The target is tRNA-uridine aminocarboxypropyltransferase from Burkholderiales.

Target sequence: MSRHCPRCLRARCLCALALQPPLQHDTELVILQHPLEQFEVKGTARLLALSLNRCRLEVGEVFAPLPNPEQRIEALLYPGGESLLAPDVPAQRLRLYALDGSWRKSRLLLHRNPWLQALPRVHLETLPSSAYTVRKAHAGHQLSTLEACGLALDQLEAAPVFKPALDGVLAGLVQALSRRAPDSNLHGPDSG

Starting minibinder sequence: MSSRYKMIIVIEDEDGVLYRREVDNPSDEELDRIMEEIFEEFGIDEDAEYFFHDGHWYAKITLR

Co-folded model of the target and the binder:
Amino acid sequence: MSRHCPRCLRARCLCALALQPPLQHDTELVILQHPLEQFEVKGTARLLALSLNRCRLEVGEVFAPLPNPEQRIEALLYPGGESLLAPDVPAQRLRLYALDGSWRKSRLLLHRNPWLQALPRVHLETLPSSAYTVRKAHAGHQLSTLEACGLALDQLEAAPVFKPALDGVLAGLVQALSRRAPDSNLHGPDSG
Amino acid sequence: MSSRYKMIIVIEDEDGVLYRREVDNPSDEELDRIMEEIFEEFGIDEDAEYFFHDGHWYAKITLR
């Protein structure tokens, strides 16, 4: 008899990897997840949502505009766009959408939901720190939704605490997955 | 107020990077067109991984 945890959807529950108590923040974070990503072994979206006090995960391909009773200004964490979120919007007045999916799936989400396309965008600032100077920009290592949202919250909350704490969650996930089948090809700084 | 933003498109296989392109501040339409052309040019059926790394957004295609 196989059981999946109702919170993290894993056959072997990994909810203990999430931060408890959840990190406190004012920005409302809404993760929009493509249905085919729900059971991705390396996916981080559910652990992210479990680790934050004001985050929810919505699964689908077409979304009605979500209720906005606090009348928050809505923005999308995504490259490009026609406008950027104004820099003076306080975190408590902001709802940030993030997309969880591969390239084709995230583009499909945008195509199927024109109201997302119209939102002002949030772009992550270039980090001047050791992460940028130590690593060349190259493909070979997927940065998770968890990491992108952590950077976004550090920026939007003006508090550099989210990314470091969530990196611990990610490290726990990587370690848990490695115990089943040790990664023979994972190259940290040298991965392309 | 457009931002200055960069998207990095990479195609790789087990031996390394086969193709790399940097696209400065693309519109959504421009990016869709560029990716479609690349998928066609290289005969790609694979999906791309879409992620943020080291200050840039990536679309990475790993060929099998």
């Amino acid at each position: 008899m196989s059981r999946h945890c109702p919170r993290c959807l894993r056959a072997r529950c990994l909810c203990a990897l999430a931060l408890q108590p959840p990190l406190q923040h004012d920005t409302e974070l809404v993760i929009l997840q493509h249905p085919l990503e729900q059971f991705e072994v390396k996916g981080t979206a559910r652990l992210l949502a479990l680790s934050l006090n004001r985050c929810r995960l919505e699964v689908g391909e077409v979304f009605a505009p979500l209720p906005n009773p606090e009348q928050r200004i809505e923005a999308l964490l995504y490259p490009g766009g026609e406008s950027l979120l104004a820099p003076d919007v306080p975190a408590q007045r902001l709802r940030l959408y993030a997309l969880d999916g591969s390239w084709r799936k995230s583009r499909l989400l945008l195509h199927r939901n024109p109201w997302l396309q119209a939102l002002p965008r949030v772009h992550l600032e270039t980090l001047p720190s050791s992460a940028y100077t130590v690593r060349k920009a190259h493909a070979g290592h997927q940065l998770s939704t968890l990491e992108a949202c952590g950077l976004a919250l550090d920026q939007l909350e003006a508090a550099p605490v989210f990314k470091p704490a969530l990196d611990g969650v990610l490290a726990g996930l990587v370690q848990a997955l490695s115990r089943r089948a040790p990664d023979s090809n994972l190259h940290g700084p040298d991965s392309g | 107020m457009s931002s200055r933003y960069k998207m990095i498109i990479v195609i790789e296989d087990e031996d390394g990077v086969l193709y790399r392109r940097e696209v400065d501040n693309p519109s959504d339409e421009e990016l869709d067109r560029i990716m479609e052309e690349i998928f066609e040019e290289f005969g790609i059926d694979e999906d791309a991984e879409y992620f943020f790394h080291d200050g840039h957004w990536y679309a990475k295609i790993t060929l099998r």

All structures and binding outcomes here are computed predictions, and none comes from an experiment.

## Mutant 1

With Y5F+I9P, predicted target binding is diminished. The binder loses a hydroxyl at loop position 5 and gains proline, usually a poor fit for a sheet, in strand 1. Neither design can be placed reliably on the target, so contacts offer no explanation. The starting design stays.

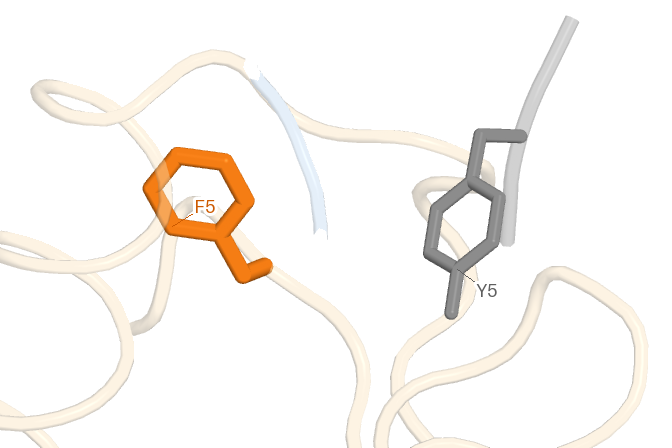
Y5F, with the old binder laid onto the new pose, the old side chain gray and the new one orange; target residues, blue in close-ups, are too distant to appear. These views use one predicted model apiece and draw its polar contacts as dashes; only those that persist from model to model count as bonds in the text.

## Mutant 2

In this binder, M1L+F39Y reduces predicted binding. Leucine replaces the binder's first residue, and the ring at position 39 in the helix gains a hydroxyl. The binding geometry remains too uncertain to suggest a cause, and neither substitution is kept.

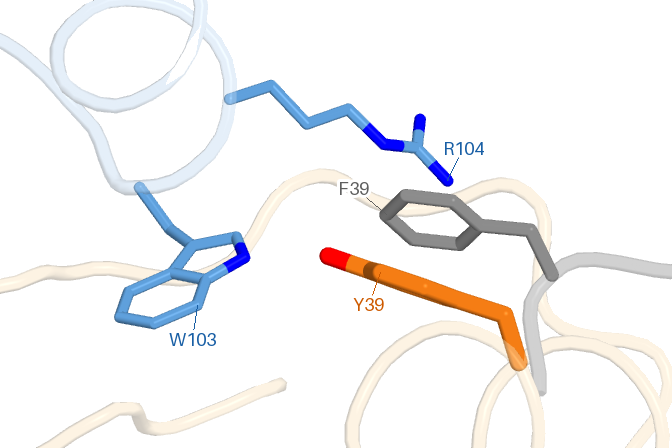
F39Y, with target Trp103 and Arg104.

## Mutant 3

F39E+A59I+K60I, when placed in the starting design, favorably shifts predicted binding. A credible pose now emerges, with binder Glu39 forming a salt bridge to target Arg104. In binder strand 4, Ile59 rests against target Trp103, while Ile60 only grazes target His138.

Charge pairing and a larger nonpolar surface beside the tryptophan are plausible reasons, though no substitution is tested alone. All three carry forward.

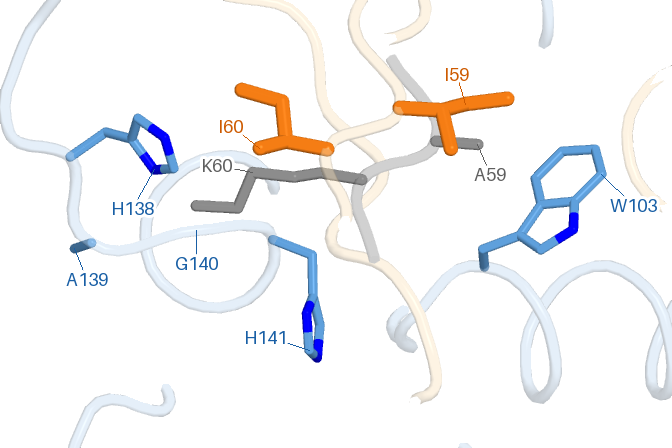
K60I and A59I, with target Trp103 and His138 through His141.

## Mutant 4

Given E46Q, predicted binding rises. In the binder loop after the helix, Glu46 makes only marginal contact with target Arg104, whereas Gln46 hydrogen-bonds to it through its own backbone. Binder Asp45 loses a similar bond to that arginine, and binder Ala48 stops packing against target Trp103.

Since the new bond uses backbone, removing the charge may help by changing how the loop settles. Gln46 is kept.

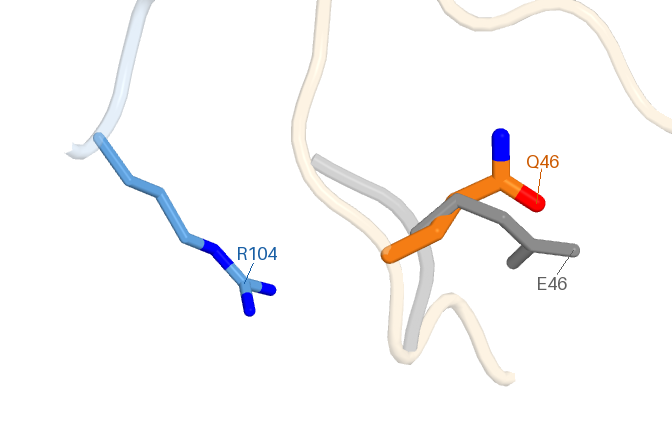
E46Q, with target Arg104.

## Mutant 5

The binder receives I11V+I59L, and the predicted outcome is a steep decline in binding. Beforehand, binder Ile11 in strand 1 has no persistent target contact, and binder Ile59 lies against target Trp103. Afterward, no dependable pose remains.

Even conservative substitutions can disturb packing within a small fold, but the effects of these two cannot be separated here. Mutant 4 remains the best design so far.

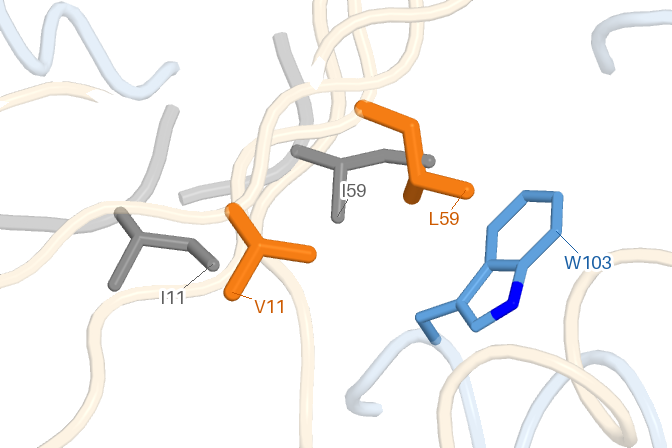
I59L and I11V, with target Trp103.

## Mutant 6

With R20W+L31V+Q46W, modelled binding is greatly diminished. In the best design so far, Arg20 of strand 2 brushes target Tyr132, Leu31 of the helix meets target Trp103, and the Gln46 backbone bonds to target Arg104.

The mutant cannot be positioned with confidence. Two bulky indoles may be hard to accommodate, and valine is shorter than leucine and less suited to a helix. All three substitutions are dropped.

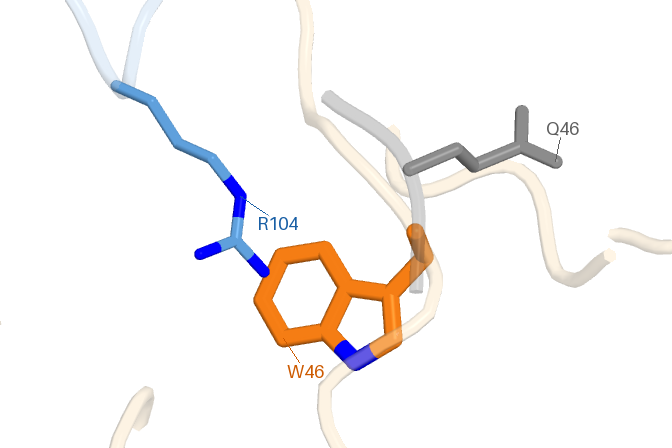
Q46W, with target Arg104.

## Mutant 7

In this binder, D28E+F52I does not appreciably alter predicted binding. In the binder helix, Glu28 keeps aspartate's salt bridge to target Arg121 and adds one to target Arg107. In binder strand 3, Ile52 retains phenylalanine's contacts with target Leu124 and Leu151 and adds target Leu77 and Ala148, but loses a backbone hydrogen bond to target Ser144.

The pose shifts, with binder Tyr5 and Met7 gaining contacts while binder Gly55 and His56 lose interactions with target Leu127. Gains and losses may cancel, and the pair is not kept.

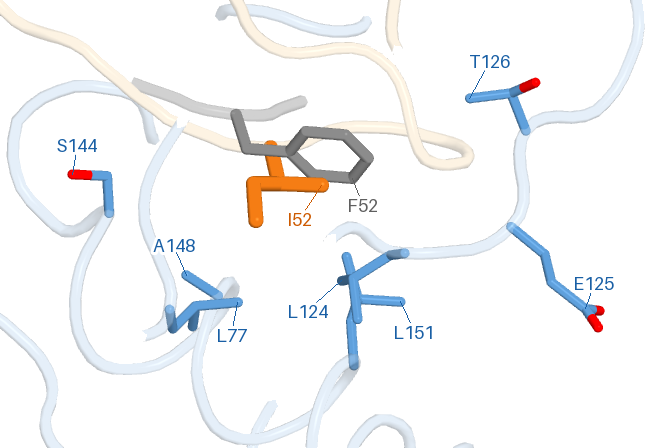
F52I, with target residues including Leu77, Leu124, Ser144, Ala148 and Leu151.

## Mutant 8

Y50L+I60K, placed in the best design so far, shifts computed binding favorably. In binder strand 3, Tyr50 packs against target Tyr78, Trp103 and Ser106, and Leu50 keeps the two aromatic partners. The restored binder Lys60 lightly touches target Val134 and Arg135, whereas Ile60 has no lasting contact by this stage.

Binder Met7 gains target Pro79, although binder Gln46, Phe52 and His53 lose hydrogen bonds. A compact leucine may fit the aromatic patch better, or lysine may better suit a site with little target contact. Both carry forward.

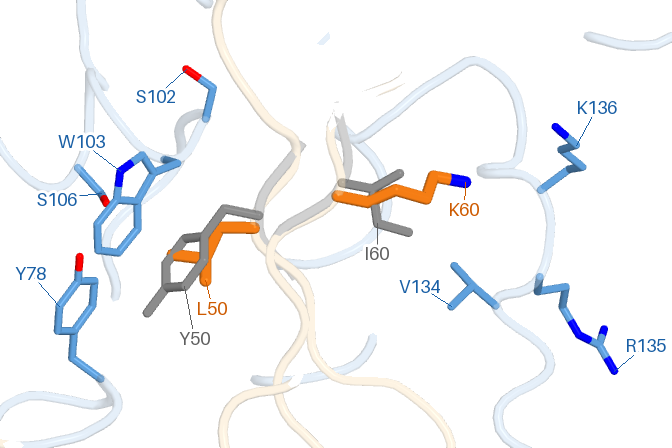
Y50L and I60K, with target residues including Tyr78, Trp103, Ser106, Val134 and Arg135.

## Mutant 9

The next change is M7Q+A48P+H56N, and the outcome is a large decline in predicted binding. Before it, binder Met7 sits against target Pro79, binder Ala48 bonds backbone to backbone with target Trp103, and binder His56 skims target Leu127. The mutant has no trustworthy pose.

Proline lacks an amide hydrogen and restricts loop shape, while glutamine puts a polar group at a nonpolar contact. Either could contribute, and none of the three substitutions is retained.

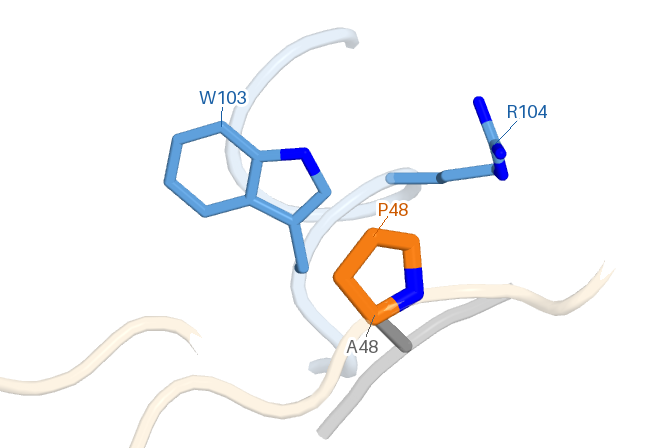
A48P, with target Trp103 and Arg104.

## Mutant 10

Given L31M, predicted binding stays about level. Binder Leu31 packs against target Trp103, but the more flexible methionine hardly touches it. Elsewhere, binder Val10 meets target Val134, and binder Arg20 and Tyr58 hydrogen-bond to the target backbone at Tyr132 and Thr133, respectively.

Close packing from position 31 thus seems dispensable, or at least replaceable. Mutant 8 remains the best design so far.

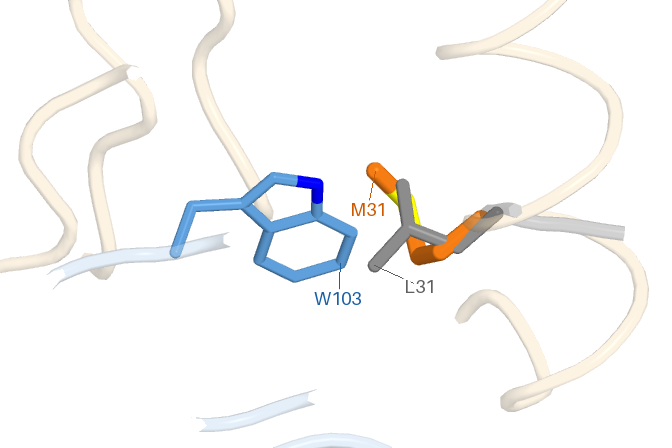
L31M, with target Trp103.

## Mutant 11

With G55Q+K60Y, predicted target binding is diminished. Binder Gly55 only skirts the target loop from Glu125 to Leu127. Its replacement packs against target Thr126 and Pro128 and hydrogen-bonds to the backbone of target Leu127. Binder Tyr60 loses lysine's faint contacts, binder His53 stops packing against target Arg135, and binder Asp28 gains a backbone bond to target Arg107.

The added contacts do not explain the decline. The binder loop may need a backbone shape that glycine adopts most easily. Both substitutions are discarded.

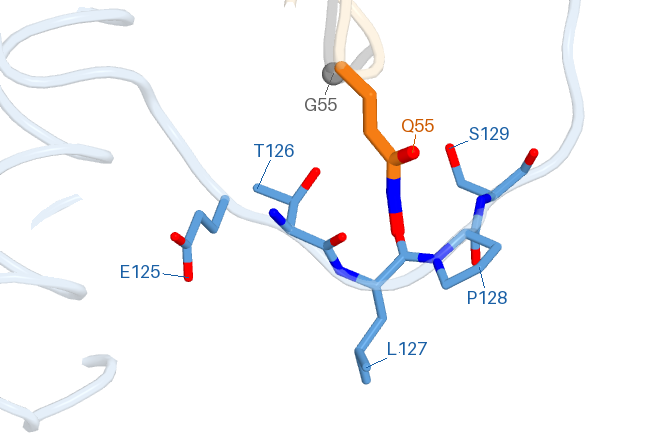
G55Q, with target Glu125 through Ser129.

## Mutant 12

In this binder, Q46E+H53F+K60Y makes essentially no difference to predicted binding. Binder position 46 only grazes target Arg104 with either residue. In binder strand 3, Phe53 trades histidine's contact with target Arg135 for target Tyr132, Thr133, Val134, Ala137 and Leu143. Binder Tyr60 now lies against target Val134 and His138.

Polar contacts also appear, including a salt bridge from binder Glu12 to target Arg135. Wider coverage of this region brings no evident benefit, and the mutant is set aside.

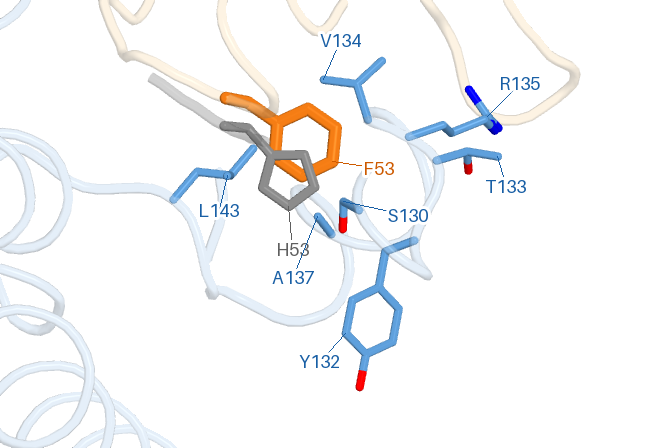
H53F, with target residues including Tyr132 through Arg135, Ala137 and Leu143.

## Mutant 13

F42L+I59L, introduced into the best design so far, favorably shifts modelled binding. Position 42 in the binder helix has no persistent target contact before or after, and binder Leu59 packs against target Trp103 as isoleucine does. Binder Asp28 gains a salt bridge to target Arg107.

Altered internal packing may present the helix better. Both substitutions are kept. Since Leu59 is tolerated here, the decline in mutant 5 probably involves I11V or that mutant's different background.

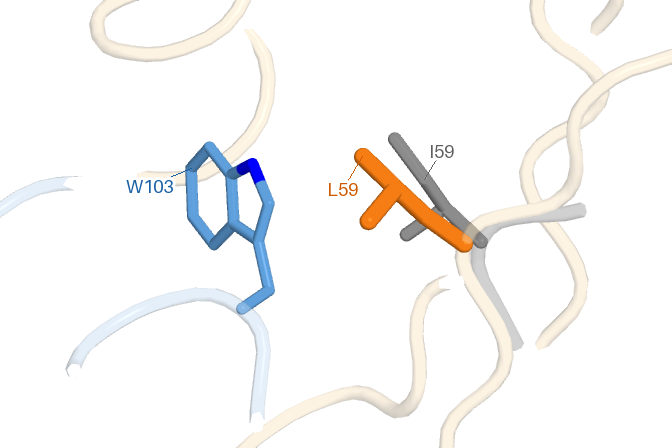
I59L, with target Trp103.

## Mutant 14

Given E12Y+D32E+H53Y, computed binding holds roughly level. Binder position 12 in strand 1 still makes no steady contact. In the binder helix, Glu32 keeps aspartate's salt bridge to target Arg107, and its longer chain reaches target Trp103 and hydrogen-bonds to target His111. Binder Tyr53 rests on target Val134, whereas histidine only brushes target Tyr132.

The contacts do not explain the lack of gain, and the substitutions are not adopted.

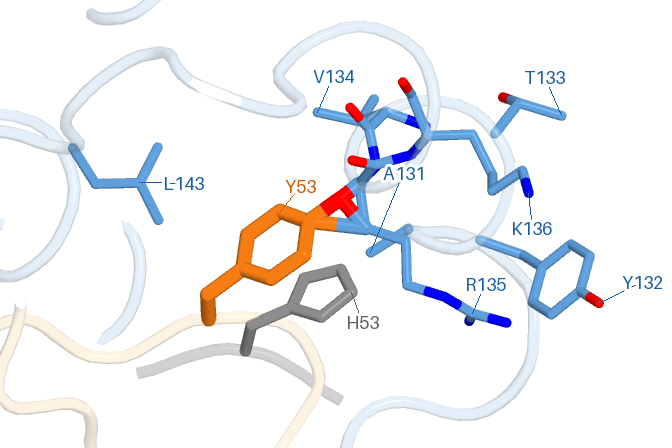
H53Y, with target Ala131 through Lys136 and Leu143.

## Mutant 15

The binder receives D54M+G55L, and the predicted outcome is a sharp decline in binding. In the binder loop between strands 3 and 4, Asp54 hydrogen-bonds to target Ser129 and Gly55 lightly touches target Thr126. With both replaced, no reliable pose is found.

Methionine cannot reproduce the carboxylate's hydrogen bonding, and leucine may strain a turn suited to glycine, consistent with mutant 11. Neither is kept.

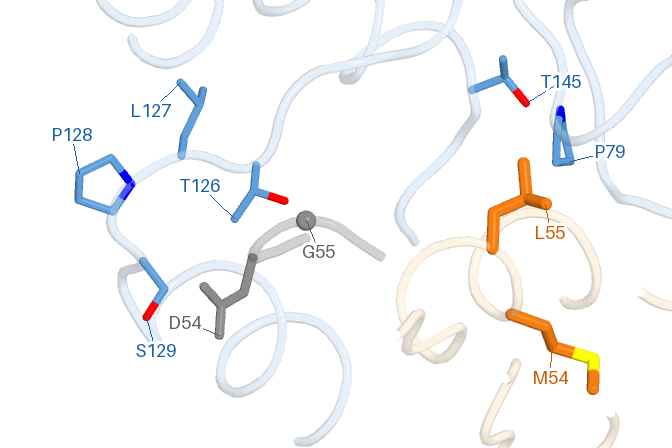
D54M+G55L laid onto the earlier design's pose, with target Pro79, Thr126 through Ser129 and Thr145.

## What the target favors

The best design overall is mutant 13, which differs from the start by F39E+F42L+E46Q+Y50L+A59L. It is predicted to bind far better, with a confidently modelled interface.

Final sequence: MSSRYKMIIVIEDEDGVLYRREVDNPSDEELDRIMEEIEEELGIDQDAELFFHDGHWYLKITLR

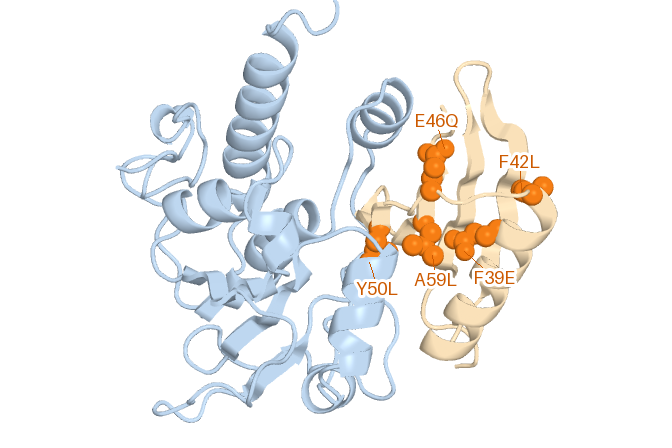
The final complex, with the target pale blue, the binder pale orange and side chains that differ from the start as orange spheres.

The predictions favor nonpolar side chains over the target's aromatic and aliphatic patches. Binder Met35, Leu50 and Leu59 cover target Trp103. Binder Tyr5, Met7, Leu50 and Trp57 gather around target Pro79, the last two also reaching target Tyr78. Binder Phe52 meets target Leu124 and Leu151, where isoleucine also seems acceptable.

They also favor acidic partners for the target's arginines and serines. Binder Asp28 pairs with target Arg107 and Arg121, binder Asp32 with target Arg107, and binder Glu39 with target Arg104. Binder Asp47 and Asp54 hydrogen-bond to target Ser102 and Ser129, respectively. At binder position 46, however, neutral glutamine outperforms glutamate when compared alone.

The predictions argue against proline at binder positions 9 and 48, tryptophan at 20 and 46, and replacing Asp54 or Gly55, although each warning comes from combined substitutions. Extra contacts along target Tyr132 to His138 bring no clear predicted gain, so the favored binder keeps its loops intact and its nonpolar cover of target Trp103 flanked by salt bridges.